# Shaping a nanobody against a gamma-glutamylcyclotransferase AIG2-like protein

Our target is a gamma-glutamylcyclotransferase AIG2-like domain-containing protein from Bacillaceae: MKFKSKKCYLVYGIAANHLNAKEANYALNSWIKNQRLGKIIYHEHFASKPLGGIAIFEVTSQQQLDELITEPNKEDSFLYGWDLNYHPLIHSTNTERFIYQVQYTLSSYRGLKMEYVLED

Our starting binder is a nanobody of 123 residues: QVQLVESGGGLAKPGGSLRLSCVATGTTFKIDIMGWYRQAPGKDRELVAEIYRGGRTYYADSVKGRFTISRDDAKNAVYLQMSDLKSEDTAVYYCNIRILQPTPYSRRFEQYWGQGTRVTVSS

This is the structural model for those sequences.
Amino acid sequence: MKFKSKKCYLVYGIAANHLNAKEANYALNSWIKNQRLGKIIYHEHFASKPLGGIAIFEVTSQQQLDELITEPNKEDSFLYGWDLNYHPLIHSTNTERFIYQVQYTLSSYRGLKMEYVLED
Amino acid sequence: QVQLVESGGGLAKPGGSLRLSCVATGTTFKIDIMGWYRQAPGKDRELVAEIYRGGRTYYADSVKGRFTISRDDAKNAVYLQMSDLKSEDTAVYYCNIRILQPTPYSRRFEQYWGQGTRVTVSS
Repeated sequence: MKFKSKKCYLVYGIAANHLNAKEANYALNSWIKNQRLGKIIYHEHFASKPLGGIAIFEVTSQQQLDELITEPNKEDSFLYGWDLNYHPLIHSTNTERFIYQVQYTLSSYRGLKMEYVLED
Repeated sequence: QVQLVESGGGLAKPGGSLRLSCVATGTTFKIDIMGWYRQAPGKDRELVAEIYRGGRTYYADSVKGRFTISRDDAKNAVYLQMSDLKSEDTAVYYCNIRILQPTPYSRRFEQYWGQGTRVTVSS
């Protein structure tokens, strides 16, 4: 049992160019079912271009984190050909603060201005 | 410095064939994804075909069954065999390659474009 091994990571993905919206959503939905990546706690599909989505995983070991980062490099991965960014999140039991972290992170990828109001 | 040299464009009649070639130089890295895009006058650039290092291929619906993409990793080359050409295939065709640049917190492809080769299909 690892003490304090539970961490949250946001995966921000831009879909491979050959995918349409249905195919991109299917790929992400299939990818997040892989239990070796950690526990999926949230995902969302982008409603407009660029196609893609986000996924938030709880990971409890470095092995899960390494698999989360390296699995899309496999040629048979559902996310092969996707551009991916992995962003650590501060684990918070306050739902409002956690959601704001996600929104703040997403705004940096969209070029949107947001005020950061969370305190550590 | 990575450079892409395209060839094989030109004039064709409807029902005819052309073979596009693209050779990448200036890199020692394995190329993960190679492909062809096209842009007709007044339209956005669109994907025509891609081929992945493992050999998987993807085609636009408009070219399936008529176009075949292939690659030669020893030459760092990608090819597009175009058959049963139609007037709507008239466009500038661009070679694209993508090389994976992973870091601890990202997996992004660095991509490179050719200058384009013109394909004209007219009766």

We number each chain sequentially, without an antibody scheme. The structures and outcomes we discuss all come from computation, with no measured affinities behind them.

Let's walk around the site. On one side are the target's loops, carrying N17, H18, E75 and Y80 through W82. The binder meets them with its framework and two of its binding loops, CDR2 and CDR3. Next comes a target strand, D83 through Y86, where CDR3 lies backbone to backbone. Each round starts from the best design so far, the current lead.

## Round 1: position 52

We begin in CDR2, with Y to R at position 52. All told, this variant is predicted to bind the target more weakly, so we keep the starting design.

The tyrosine hydrogen-bonds to target H18 and rests against both H18 and Y80. Arginine keeps the Y80 contact but leaves H18, bonding instead to the target backbone at E75. New contacts elsewhere, binder I33 with target Y80 and binder Q111 with target N17, don't compensate. Perhaps a ring fits best beside two other rings.

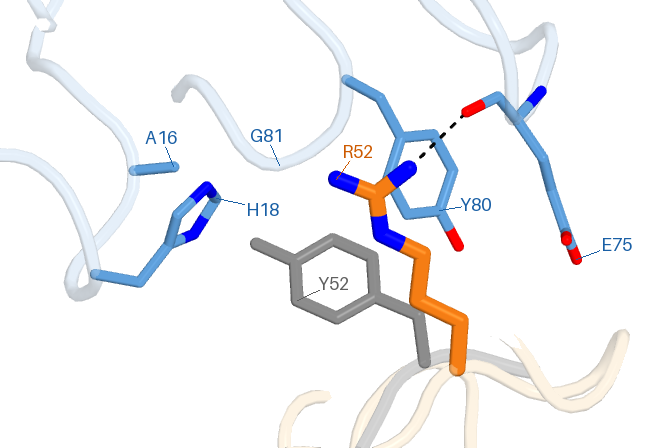
Y to R at position 52, with the old side chain gray, the new one orange, and target residues including H18, E75 and Y80 blue. Throughout, dashed lines are the polar contacts of just the one model drawn; the text goes by what most predictions agree on, which may be fewer bonds.

## Round 2: position 54

Next is G to K at position 54. Should we make this change, recognition of the target is expected to improve, and this becomes the current lead.

Glycine only grazes target E75, whereas lysine lies against it and adds a hydrogen bond through its own backbone. A positive charge near a glutamate plausibly helps too. Elsewhere, binder I33 meets target Y80 and binder R98 bonds to the backbone of target G81, although binder Y52 stops packing against target H18.

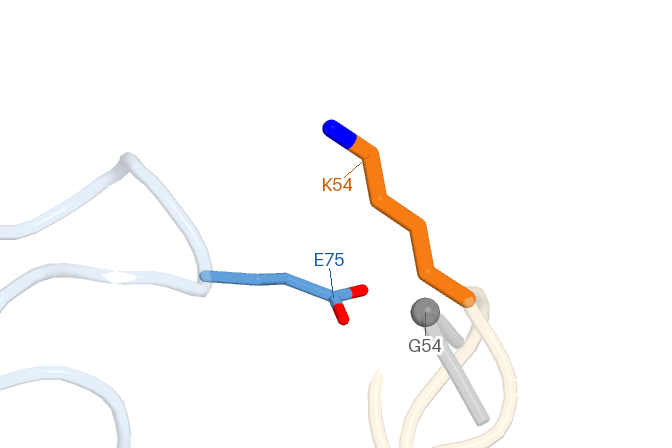
G to K at position 54, beside target E75.

## Round 3: positions 52 and 53

Now we take two together, Y to W at position 52 and R to L at position 53. Against the target, this variant is predicted to perform about on par with the current lead, which stays.

Tryptophan gives up the hydrogen bond to target H18 but spreads across H18, E75 and Y80, while binder E50 picks up a bond to that histidine. Binder L53 makes a backbone hydrogen bond to target E75, which the arginine hardly reached. A larger ring seems tolerable at 52, though the two changes could be offsetting each other.

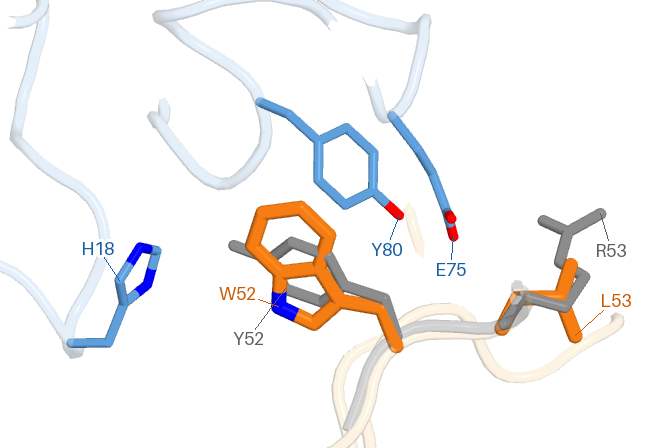
Y to W at position 52 and R to L at position 53, with target H18, E75 and Y80.

## Round 4: positions 52 and 107

Carrying Y to N at position 52 and R to W at position 107, the nanobody is predicted to be a far weaker binder than the current lead. We keep neither.

The variant has no reliable placement, so we can only look at what is replaced. Binder Y52 engages target H18 and Y80. Binder R107 hydrogen-bonds to target N73 and the backbone of P72 and W82, and pairs its own backbone with target L84. Asparagine has no ring, and tryptophan lacks arginine's flexible reach, so either could be responsible.

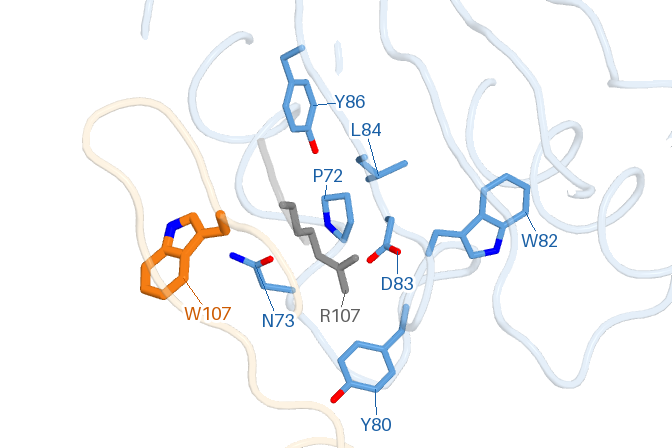
R to W at position 107, overlaid on the earlier design's pose, near target P72, N73, W82 and L84.

## Round 5: positions 58 and 108

Here we have Y to F at position 58 and R to I at position 108. All told, the variant is computed to bind more strongly, and both changes go forward.

Phenylalanine sits against target H18 as tyrosine did. Isoleucine keeps the arginine's contact with target D83 but drops its hydrogen bond to N85. Nearby, binder F109 gains contact with target W82, and binder R107 trades contacts at target P72, N73 and W82 for I69. Isoleucine favors an extended backbone, which might suit pairing with a strand, but we can't assign the credit to either change.

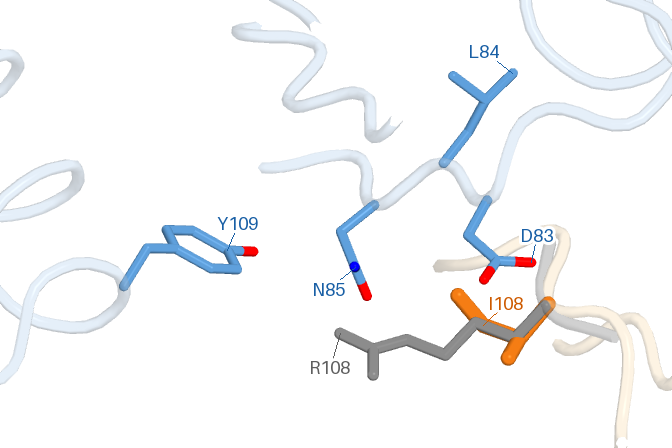
R to I at position 108, with target D83, L84, N85 and Y109.

## Round 6: position 102

Should we change P to K at position 102, in CDR3, predicted recognition of the target improves. The lysine joins the current lead.

Proline has no lasting contact, and lysine merely brushes target N73. Binder R107 even loses its hold on target I69. The contacts don't explain this gain, although removing proline's constraint may let the loop settle more comfortably.

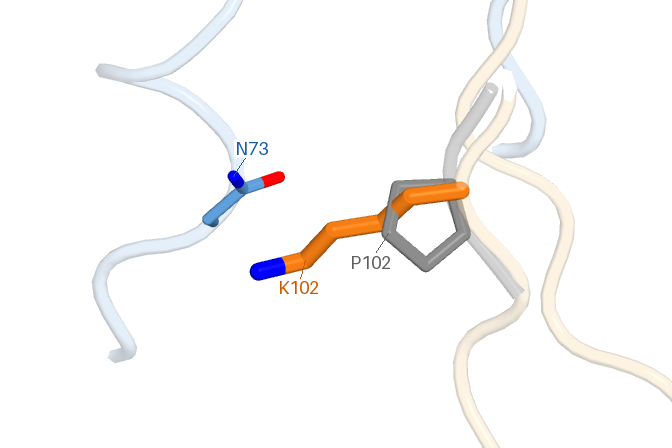
P to K at position 102, near target N73.

## Round 7: positions 54 and 58

This round brings K to G at position 54 and F to Y at position 58. Against the target, the modelled variant performs worse than the current lead, so K54 and F58 stay.

Either ring at 58 lies against target H18, but glycine lets go of target E75. Binder R53 also loses its backbone bond there, and binder I33 and F109 come off target Y80. A few gains, including a bond from binder R56 to target E75, fall short. Together with round 2, this points toward the missing lysine.

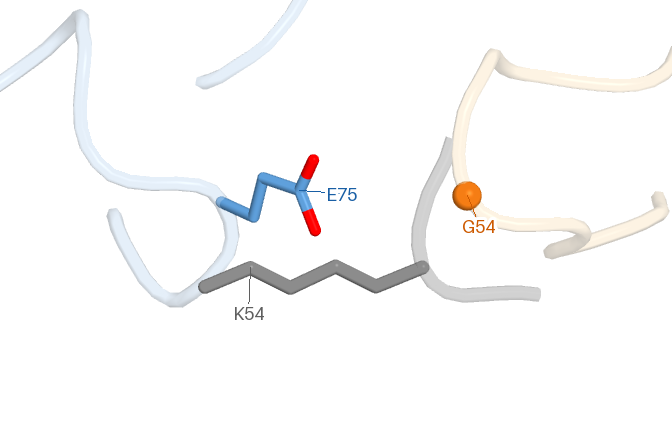
K to G at position 54, beside target E75.

## Round 8: positions 50 and 105

With E to Y at position 50 and Y to R at position 105, we expect a much weaker binder than the current lead, and we drop both.

In the lead, binder E50 sits just at the edge of target N17 and H18, and binder Y105 pairs backbones with target Y86. No dependable arrangement emerges for the variant. A bulky ring might crowd the target loop, or arginine might unsettle the strand pairing; this round can't separate the two.

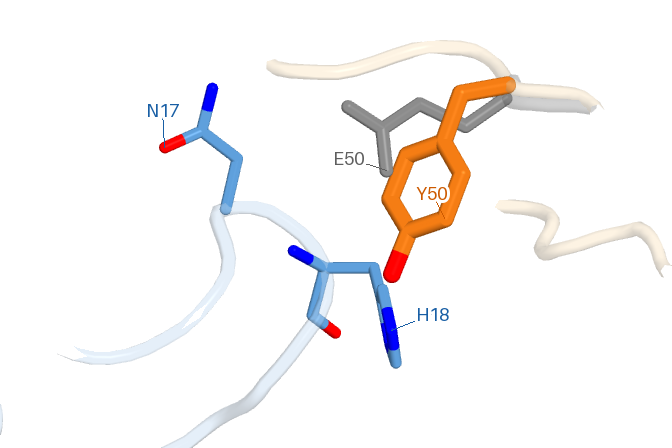
E to Y at position 50, placed on the earlier design's pose, with target N17 and H18.

## Round 9: positions 109 and 111

Now consider F to L at position 109 and Q to M at position 111. All told, this variant is predicted to bind far more weakly, and the lead stands.

The phenylalanine spans target Y80, G81 and W82. Leucine keeps G81 and the backbone bond to target D83, but loses both aromatic neighbors. At 111, glutamine and methionine alike scarcely reach target N17. The lost ring is the likelier cause, though it isn't isolated here.

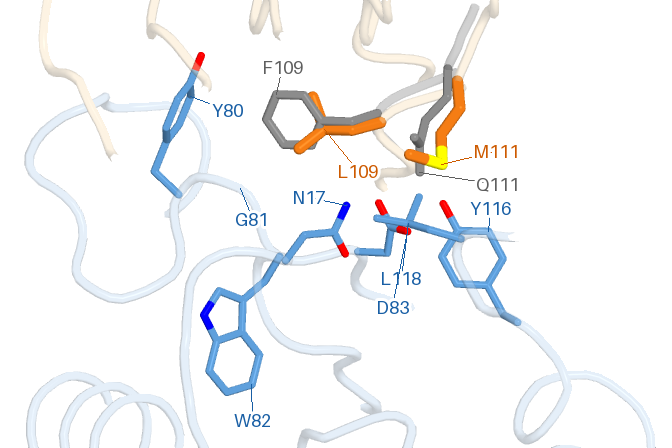
F to L at position 109 and Q to M at position 111, with target residues including N17, Y80, G81, W82 and D83.

## Round 10: position 109

Should we change F to V at position 109, recognition is expected to deteriorate sharply. We keep phenylalanine.

The valine variant can't be placed on the target with confidence. This time the change stands alone, so position 109 itself matters. Valine, like leucine, is hydrophobic, which suggests that covering target Y80 through W82 takes the size and flat face of a ring.

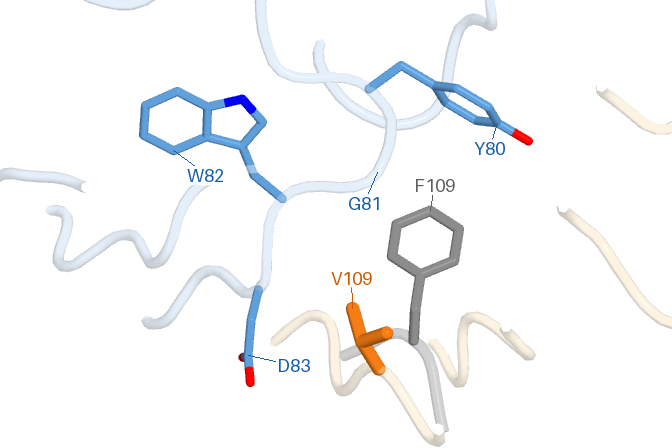
F to V at position 109, with target Y80, G81, W82 and D83.

## Round 11: position 98

We move to R to F at position 98. Against the target, this variant's computed performance falls far below the current lead's, so arginine remains.

That arginine rests against target N17, and with phenylalanine the binding geometry becomes uncertain. A rigid, nonpolar ring is plausibly a poor substitute for a flexible, charged chain beside an asparagine.

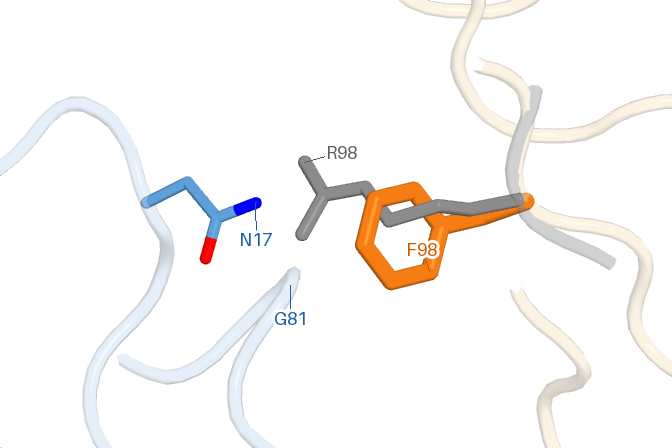
R to F at position 98, overlaid on the earlier design's pose, near target N17 and G81.

## Round 12: positions 50 and 106

Carrying E to N at position 50 and S to Q at position 106, the nanobody is modelled as a far weaker binder than the current lead. Neither goes forward.

Binder position 50 still only skims target N17 and H18. Glutamine keeps serine's contact with target N85 and adds a hydrogen bond, while binder R107 gains contacts with target P72 and N73. The visible loss is the bond from binder Y52 to target H18, which hardly explains so large a drop. Notice that extra contacts need not mean a better design.

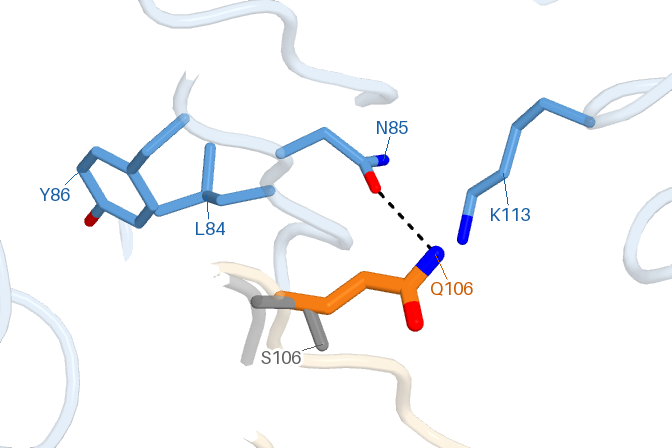
S to Q at position 106, with target L84, N85, Y86 and K113.

## Round 13: position 33

Over in CDR1, we have I to L at position 33. All told, predicted binding is much weaker, and we retain isoleucine.

Isoleucine leans on target Y80, while leucine finds no stable partner and the binder shifts. Binder Y52 loses its bond to target H18, binder R53 its bond to target E75, and binder F109 its contact with target Y80. These side chains differ only in where they branch, so precise shape here appears to support the surrounding interface.

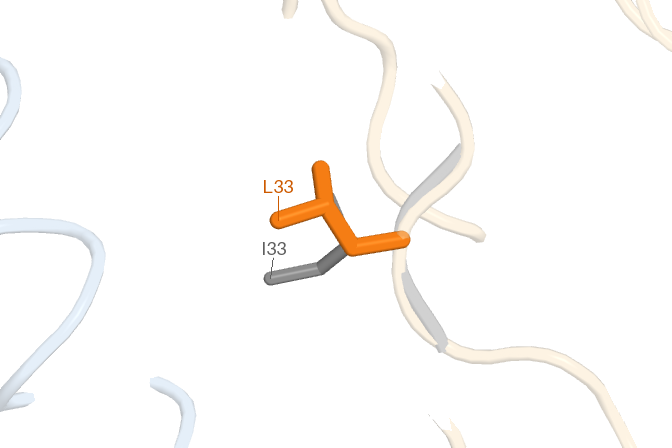
I to L at position 33, with the old binder overlaid on the new pose and no target residue near enough to draw.

## Round 14: position 105

Should we change Y to R at position 105 alone, recognition is predicted to deteriorate greatly. Tyrosine stays.

The backbone pairing with target Y86 disappears, arginine makes no persistent contact, and the binder sits differently. A side chain can apparently matter even where the bond belongs to the backbone, perhaps by shaping the loop. This change could account for round 8 by itself, leaving the effect of tyrosine at 50 unknown.

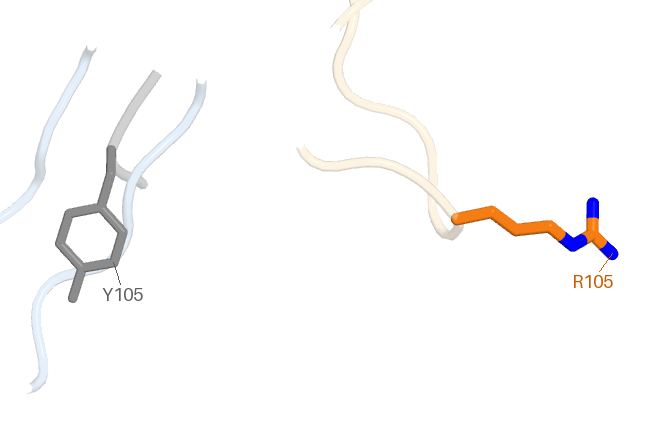
Y to R at position 105, with the old binder superimposed on the new pose and no target residue within drawing range.

## Round 15: positions 52 and 54

Take Y to L at position 52 with K to N at position 54. Against the target, this variant is expected to perform far worse than the current lead, and we set it aside.

Leucine still touches target Y80 but cannot hydrogen-bond through its side chain to target H18, which bonds to binder E50 instead. Asparagine touches and bonds to target E75, but carries no positive charge. The missing ring, the missing charge or both could be behind the loss.

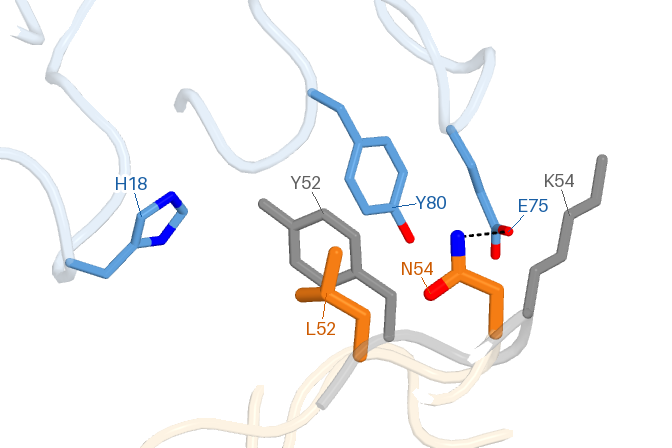
Y to L at position 52 and K to N at position 54, with target H18, E75 and Y80.

## What this target asks of a binder

Our best design is the lead from round 6: QVQLVESGGGLAKPGGSLRLSCVATGTTFKIDIMGWYRQAPGKDRELVAEIYRKGRTFYADSVKGRFTISRDDAKNAVYLQMSDLKSEDTAVYYCNIRILQKTPYSRIFEQYWGQGTRVTVSS

It carries G to K at position 54, Y to F at position 58, P to K at position 102 and R to I at position 108. It is predicted to bind far better than the start, with a confidently modelled interface.

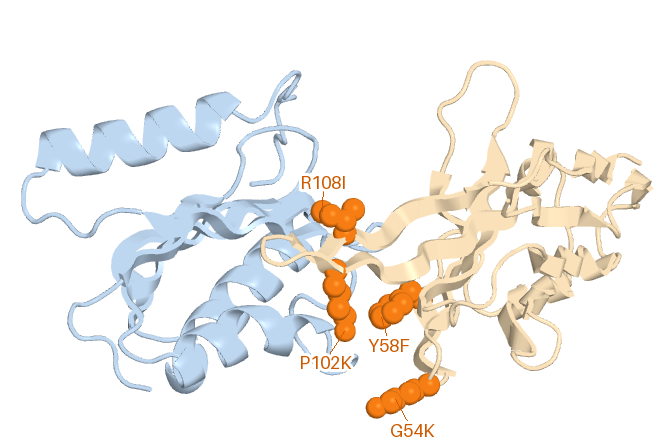
The whole final complex, with the target pale blue, the binder pale orange, and side chains that differ from the start as orange spheres.

So what do the predictions favor? Around target Y80, they favor a closely fitted binder cluster: isoleucine at 33, an aromatic ring at 52, and phenylalanine at 109. Beside target E75, they favor lysine at 54. Target H18 is held by binder L47, Y52 and F58, and target N17 by binder Y37 and R98, although the framework positions are untested.

Along the target strand, they favor preserving the backbone bonds of binder Y105, R107 and F109, with S106 and I108 between them. Remember that I108 and F58 earn their place only as a pair, and K102 helps for reasons the contacts leave open.

Finally, the predictions argue against shrinking 109 to an aliphatic residue, putting phenylalanine at 98, or putting arginine at 52 or 105. Even a swap as modest as leucine at 33 is best avoided.